Variants of a nanobody against a bacterial CopG domain protein

Let's begin with the surface our nanobody covers. It belongs to a bacterial ribbon-helix-helix protein, a CopG domain-containing protein, and it is mostly helical, with acidic and basic side chains set among hydrophobic ones. Loops complete the site, including the proline-containing tail of the chain.

Here is the target: MTLTIDIAPELESQIRDRAAQQGLDLPEYVVRALREHLSQTESRGPPHLAKAEARLLQEINVGPPEEVWHRYRALIQKRQAEMLAEAEQAELIAISDLLEELNARRLERLAELARMRNTSLTAVMEQLGIKAPPHA

And here is the starting binder: EVQLVESGGGVVQPGRSLRLSCAASGFTFGDYASHWVRQAPGKGLEWIGNINRTGSLYYNPSLKSLVTISRDDSTNTLYLQMNSLRAEDTAIYYCARFFFLDLLTHYWGKGTLVTVSS

This is the structural model for those sequences.
């Protein structure tokens, strides 16, 4: 069965580029992307699994306040410019430790979610719109 | 320049133990969080765990009883001890310096292959 749709030229170009990057022809890429999207929608499963996943998603989405990120970046810039005061060095270490602890706890939750979805960390991160670490 | 080099992989029998090493240049493990990650053939990445700057350890709950991460600051080396290896532990193992929340810079080694086979 053939489905015909009108799409904007910019979207067509983006789809074409992504298909080429993965070594797929255009129809194959589109079918795969649609199948993946429909699978994500239907992956809710039984209600008790949906509650467990919702709790994990809430915990995964807890992040540091934007002010902490702003301060972290400012301190990194001062260190790169060799203008970091001694008290600021201590502050940078404390913020870095906090961010790394939050990151590790988030990874624990992502790993549990991946186990529940019977999939990989990379797949869960993509499903949540989180950039996966680049593979060497 | 930051570089990470894993070593210690190879063919090992089921039930045995293996310790992987990661040597770093261009930075000190004691100044950053460091991670172990693996990828089985045809599969996506699986996070094994990490050790933070202060030595705090976090593990994938499914692997926690089977693995131990440690760091030797005097040799600037990160270790992954794996016990009771099974065929499903066959994978390429990577060490990584990853700051997930910022995503500005990711440093990965080239990996070391572990094959668990009779």
């Amino acid at each position: 069965m053939t489905l015909t749709i009108d799409i904007a030229p910019e979207l067509e170009s983006q789809i074409r580029d992504r298909a080429a990057q993965q070594g797929l022809d255009l129809p194959e890429y589109v079918v795969r992307a649609l199948r993946e999207h429909l699978s994500q929608t239907e992956s809710r499963g039984p209600p008790h699994l949906a509650k467990a996943e919702a709790r994990l998603l809430q915990e995964i989405n807890v992040g540091p306040p934007e002010e902490v990120w702003h301060r972290y970046r400012a301190l990194i810039q001062k260190r790169q410019a060799e203008m970091l005061a001694e008290a600021e060095q201590a502050e940078l270490i404390a913020i870095s430790d906090l961010l790394e602890e939050l990151n590790a706890r988030r990874l624990e939750r992502l790993a549990e979610l991946a186990r529940m979805r019977n999939t990989s960390l990379t797949a869960v991160m993509e499903q949540l719109g989180i950039k996966a670490p680049p593979h060497a | 320049e930051v570089q990470l080099v894993e070593s210690g992989g190879g063919v090992v029998q089921p039930g045995r133990s293996l310790r992987l090493s990661c040597a770093a240049s261009g930075f000190t493990f004691g100044d950053y969080a460091s991670h172990w990650v693996r990828q089985a053939p045809g599969k996506g990445l699986e996070w094994i765990g990490n050790i933070n700057r202060t030595g705090s350890l976090y593990y994938n709950p499914s692997l926690k009883s089977l693995v131990t991460i440690s760091r030797d600051d005097s040799t600037n080396t990160l270790y992954l001890q794996m016990n009771s290896l099974r065929a499903e532990d066959t994978a390429i193992y990577y060490c990584a310096r990853f700051f997930f929340l910022d995503l500005l810079t990711h440093y990965w080694g080239k990996g070391t292959l572990v094959t668990v086979s009779s």

Every structure and binding effect we discuss is computed, and none is measured. Residues are numbered sequentially along each chain, without an antibody scheme. Swaps are always in the binder, and each mutant is compared with the parent sequence, meaning the best design so far.

1. We start with asparagine 52 to lysine in CDR2, together with aspartate 102 to serine in CDR3. Asn52 grazes target Glu100 and Glu101, while Asp102 brushes target Trp69 and Tyr72. This mutant's affinity is estimated to be far lower than that of the parent sequence. No reliable complex emerges, and we cannot divide the blame between the swaps.

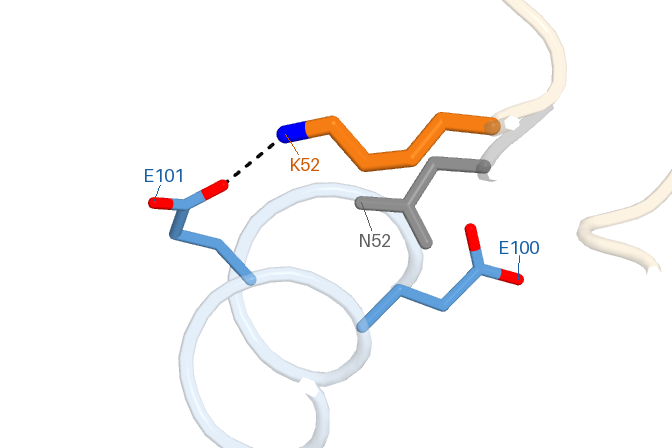
Asparagine 52 to lysine beside target Glu100 and Glu101, with the old side chain gray, the new one orange and target residues blue. Here and below, any dashes link polar atoms that lie close in one sampled model; some don't hold up in repeat predictions, and the text doesn't count them.

2. Now take asparagine 52 to tyrosine alone, beside those same glutamates. Given this swap, the binder is expected to bind much worse. It cannot be placed with confidence, perhaps because a large, rigid ring does not fit here.

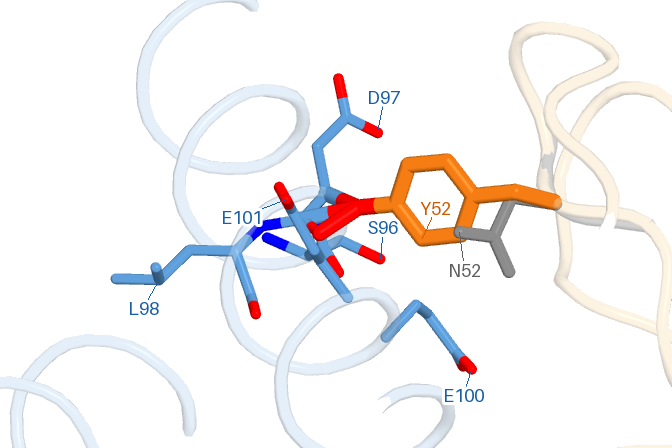
Asparagine 52 to tyrosine, with target Asp97, Glu100 and Glu101.

3. In CDR1 we have alanine 33 to methionine. The alanine rests against target Glu100 and hydrogen-bonds to it through the backbone. The swap seems to diminish predicted affinity sharply. There is no dependable bound structure to inspect, but such a close approach may leave little room for a long side chain.

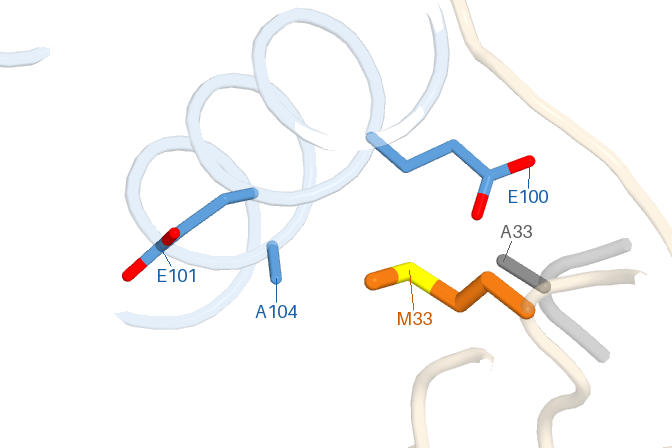
Alanine 33 to methionine, with target Glu100, Glu101 and Ala104.

4. Next is phenylalanine 99 to tyrosine in CDR3, where the ring lies against target Tyr72 and Glu100. Predicted binding holds, and we keep the parent sequence. The tyrosine meets target Asn103 instead, while binder Phe100 trades packing against Asn103 for a backbone hydrogen bond and reaches target Leu107 and Pro133. Gains and losses may cancel.

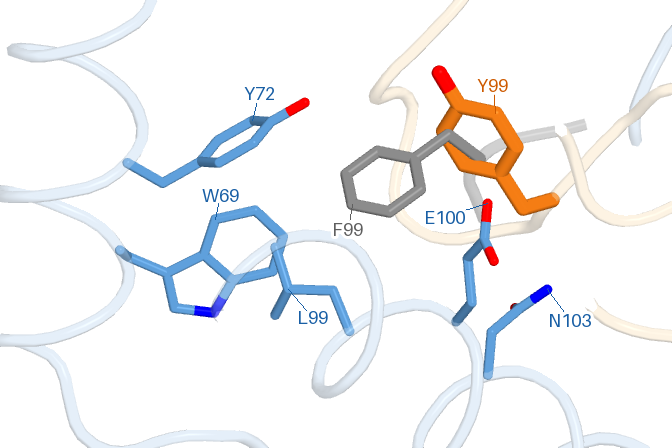
Phenylalanine 99 to tyrosine, with target Tyr72, Glu100 and Asn103.

5. Back in CDR2, tyrosine 58 to isoleucine replaces a ring resting on target Ala104 and Glu108. The mutant's affinity is estimated to be higher, and it becomes the parent sequence. Isoleucine keeps both partners and adds target Arg105, and binder Pro61 reaches Glu108, although binder Ala33 loses its hydrogen bond and binder Phe98 leaves target Pro133. A compact, branched side chain may sit better against this helix.

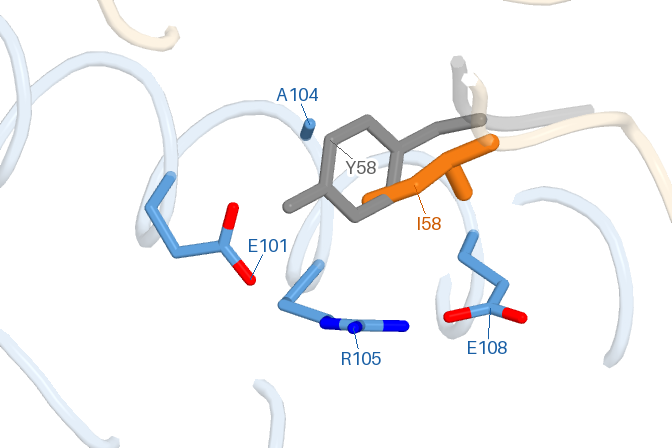
Tyrosine 58 to isoleucine, with target Ala104, Arg105 and Glu108.

6. Consider phenylalanine 100 to asparagine with aspartate 102 to tyrosine, both in CDR3. Here Phe100 only skims target Asn103 and Arg106, and Asp102 has no lasting partner. With this pair the binder is predicted to bind better, so both are carried forward. Asn100 hydrogen-bonds to target Glu100 and lies against Asn103. Tyr102 hydrogen-bonds to the backbone of target Val62 and nestles among target Gly63, Pro64, Trp69, Leu102, Asn103 and Arg106. Filling that pocket plausibly helps, but this mutant cannot separate the swaps.

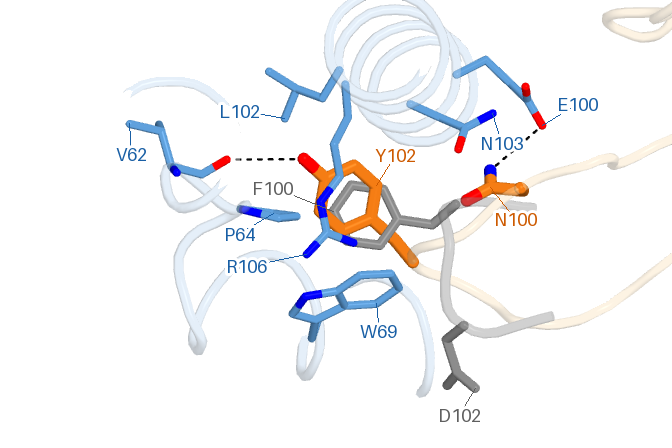
Phenylalanine 100 to asparagine and aspartate 102 to tyrosine, with target Val62, Trp69, Glu100 and Asn103.

7. Between those positions comes leucine 101 to asparagine. The leucine touches target Leu107 and Met125, and its backbone hydrogen-bonds to target Asn103. The swap seems to diminish modelled affinity, so leucine stays. Asparagine makes only glancing contacts, and binder Asn100 loses its bond to target Glu100. A polar amide is probably a poor match for this greasy patch.

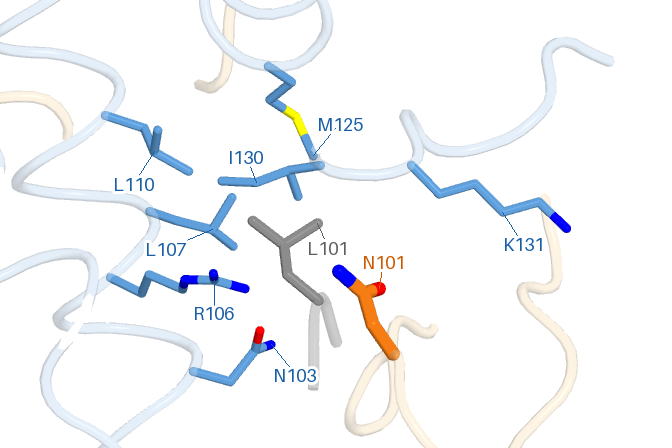
Leucine 101 to asparagine, with target Asn103, Leu107 and Met125.

8. Tyrosine 102 to serine changes the residue lying among target Pro64, Trp69 and Arg106. Predicted binding worsens, and we keep tyrosine. Serine just reaches Trp69, and the bond to target Val62 is gone. Both side chains carry a hydroxyl, so the ring's bulk and reach appear to be what matters.

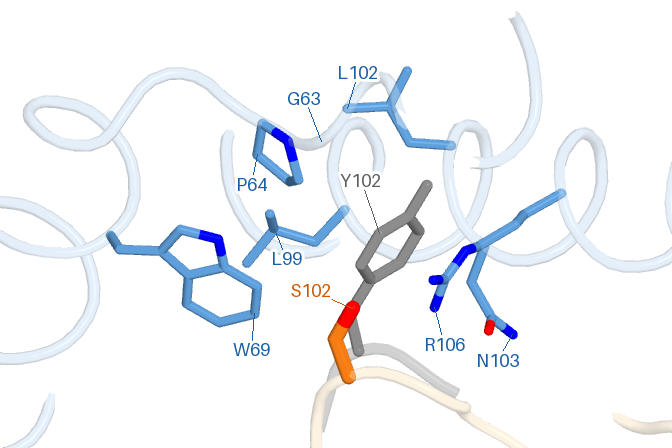
Tyrosine 102 to serine, with target Pro64, Trp69 and Arg106.

9. With isoleucine 58 to glutamate, we return to the side chain covering target Ala104, Arg105 and Glu108. Affinity is estimated to be far lower than that of the parent sequence. No trustworthy complex results, though repulsion from target Glu101 and Glu108 is a reasonable guess at the cause.

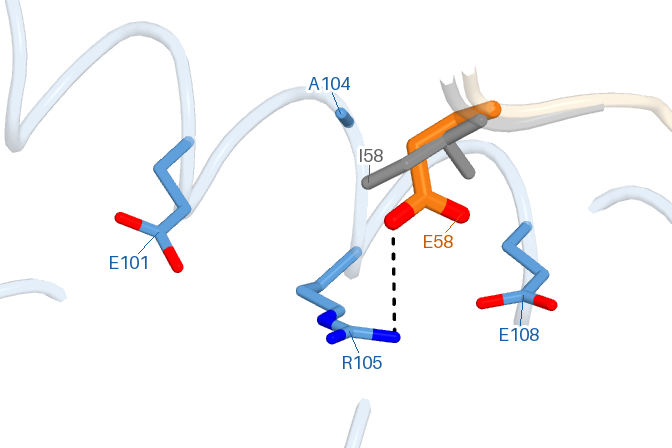
Isoleucine 58 to glutamate, with target Glu101, Ala104, Arg105 and Glu108.

10. Threonine 105 to aspartate alters a CDR3 residue with no persistent target contact. Given this swap, the binder is expected to bind no differently, and the parent sequence stands. Aspartate finds no partner either, which may be why the charge is tolerated.

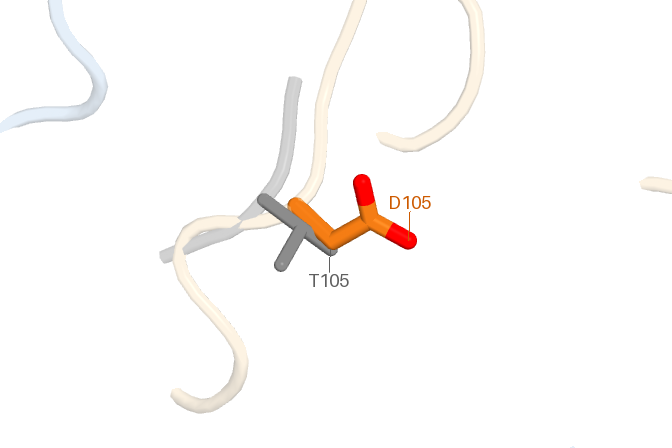
Threonine 105 to aspartate, with no target residue near enough to draw.

11. Also in CDR3 is phenylalanine 98 to asparagine, where the ring now only grazes target Glu100. The swap seems to enhance predicted affinity, and it joins the parent sequence. Asparagine touches Glu100 just as lightly, so the contacts do not explain the gain.

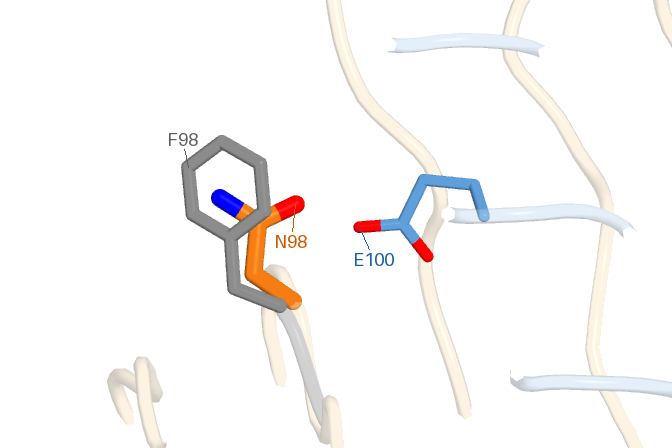
Phenylalanine 98 to asparagine, with target Glu100.

12. Now try asparagine 52 to leucine, where the amide brushes target Glu101. Computed binding holds, and asparagine stays. Leucine settles against target Glu100 and Glu101, while binder His106 loses a hydrogen bond to the backbone of target Pro134. Apparently a medium-sized side chain fits here, even a nonpolar one.

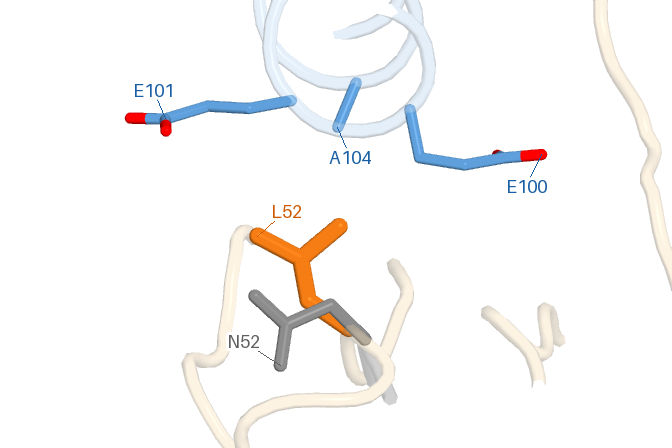
Asparagine 52 to leucine, with target Glu100, Glu101 and Ala104.

13. Here we pair isoleucine 58 to arginine with tyrosine 102 to phenylalanine. Ile58 covers target Ala104, Arg105 and Glu108, and Tyr102 occupies the pocket by target Trp69. The mutant's affinity is estimated to be lower, so neither swap is kept. Arginine forms salt bridges with target Glu101 and Glu108 but comes close to target Arg105 and Arg109, while phenylalanine preserves the pocket contacts. Repulsion may outweigh the salt bridges, though neither swap is tested alone.

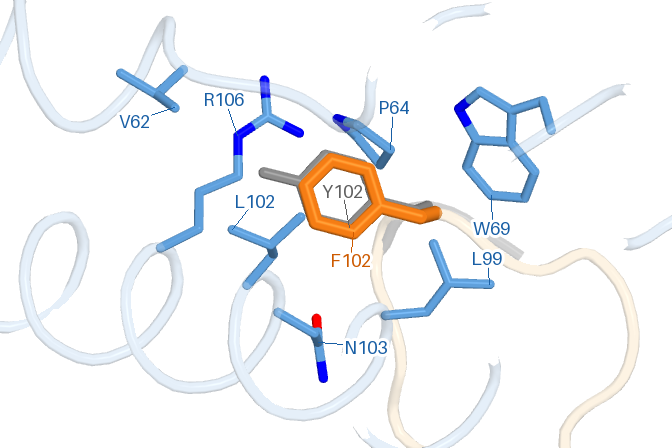
Tyrosine 102 to phenylalanine, with target Pro64, Trp69 and Arg106.

14. Histidine 106 to alanine takes us to where CDR3 meets the target's tail. The histidine lies along target Pro133, Pro134 and His135, hydrogen-bonding to the backbone of the latter two. With alanine the binder is expected to bind better, and we carry it forward. Ala106 keeps only Pro133, while binder Leu103 gains target Leu99. The smaller residue may let the loop settle, but the contacts give no clear explanation.

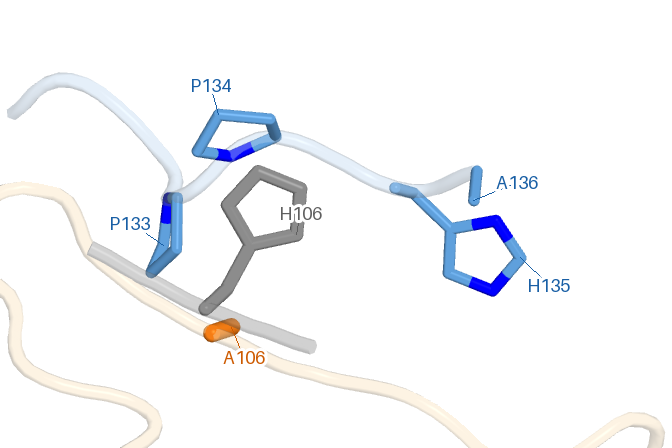
Histidine 106 to alanine, with target Pro133, Pro134 and His135.

15. Take isoleucine 58 to tyrosine together with leucine 104 to glycine in CDR3. Ile58 still meets target Ala104, Arg105 and Glu108, and Leu104 leans on target Lys131. The pair seems to diminish predicted affinity and is set aside. Tyrosine keeps those partners, but binder Pro61 loses Glu108. Glycine gives up Lys131 and only skims target Pro133 and Pro134. Our earlier comparison at position 58 suggests tyrosine contributes to the loss, and glycine's share is unknown.

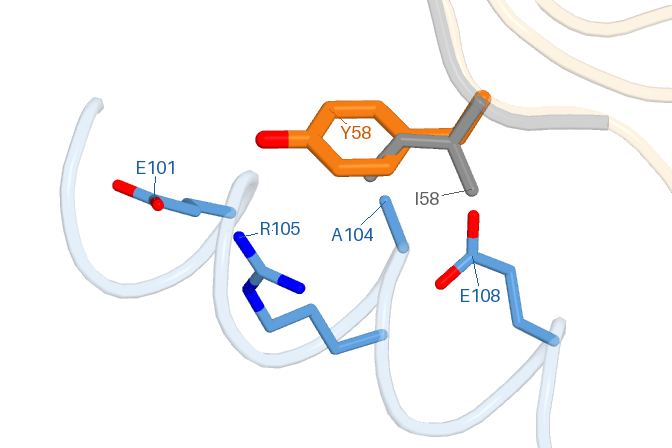
Isoleucine 58 to tyrosine, with target Ala104, Arg105 and Glu108.

The best design overall is therefore mutant 14, carrying Ile58, Asn98, Asn100, Tyr102 and Ala106. Its complex is modelled with confidence, and it is predicted to bind far better than the starting binder.

Here is its sequence: EVQLVESGGGVVQPGRSLRLSCAASGFTFGDYASHWVRQAPGKGLEWIGNINRTGSLIYNPSLKSLVTISRDDSTNTLYLQMNSLRAEDTAIYYCARNFNLYLLTAYWGKGTLVTVSS

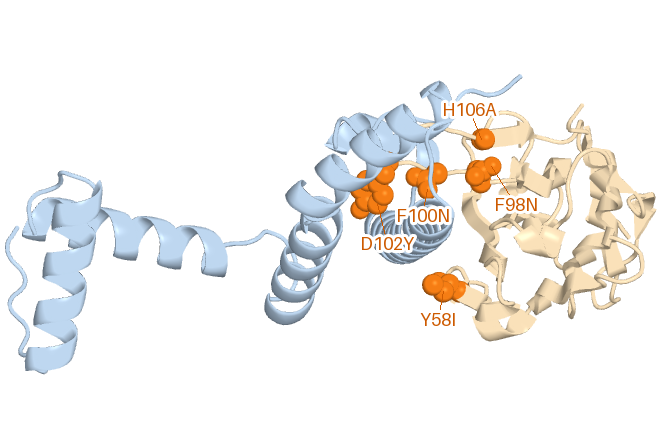
The whole final complex, with the target pale blue, the binder pale orange and side chains that differ from the start as orange spheres.

So what does this target want? The predictions favor an aromatic ring at binder position 102, between target Pro64, Trp69 and Arg106, and a hydrophobic leucine at binder position 101, against target Leu107 and Met125. At binder position 58 they favor a branched, uncharged side chain, and at 106 a small one. They also favor asparagine at 98, which hydrogen-bonds to target Glu100 in the final model. Binder Asn100 accompanies these, but its own contribution is untested.

Around them, the backbones of binder Phe99 and Leu101 hydrogen-bond to target Asn103. Binder Arg53 pairs with target Asp97, and the framework's Leu45, Trp47 and Trp108 meet target Leu121, Leu107 and Pro134 respectively, although those four binder positions are never varied.

As for what to avoid, the predictions argue against methionine in place of the small alanine at binder position 33, a bulky ring at 52, a negative charge at 58, and short polar side chains at 101 and 102.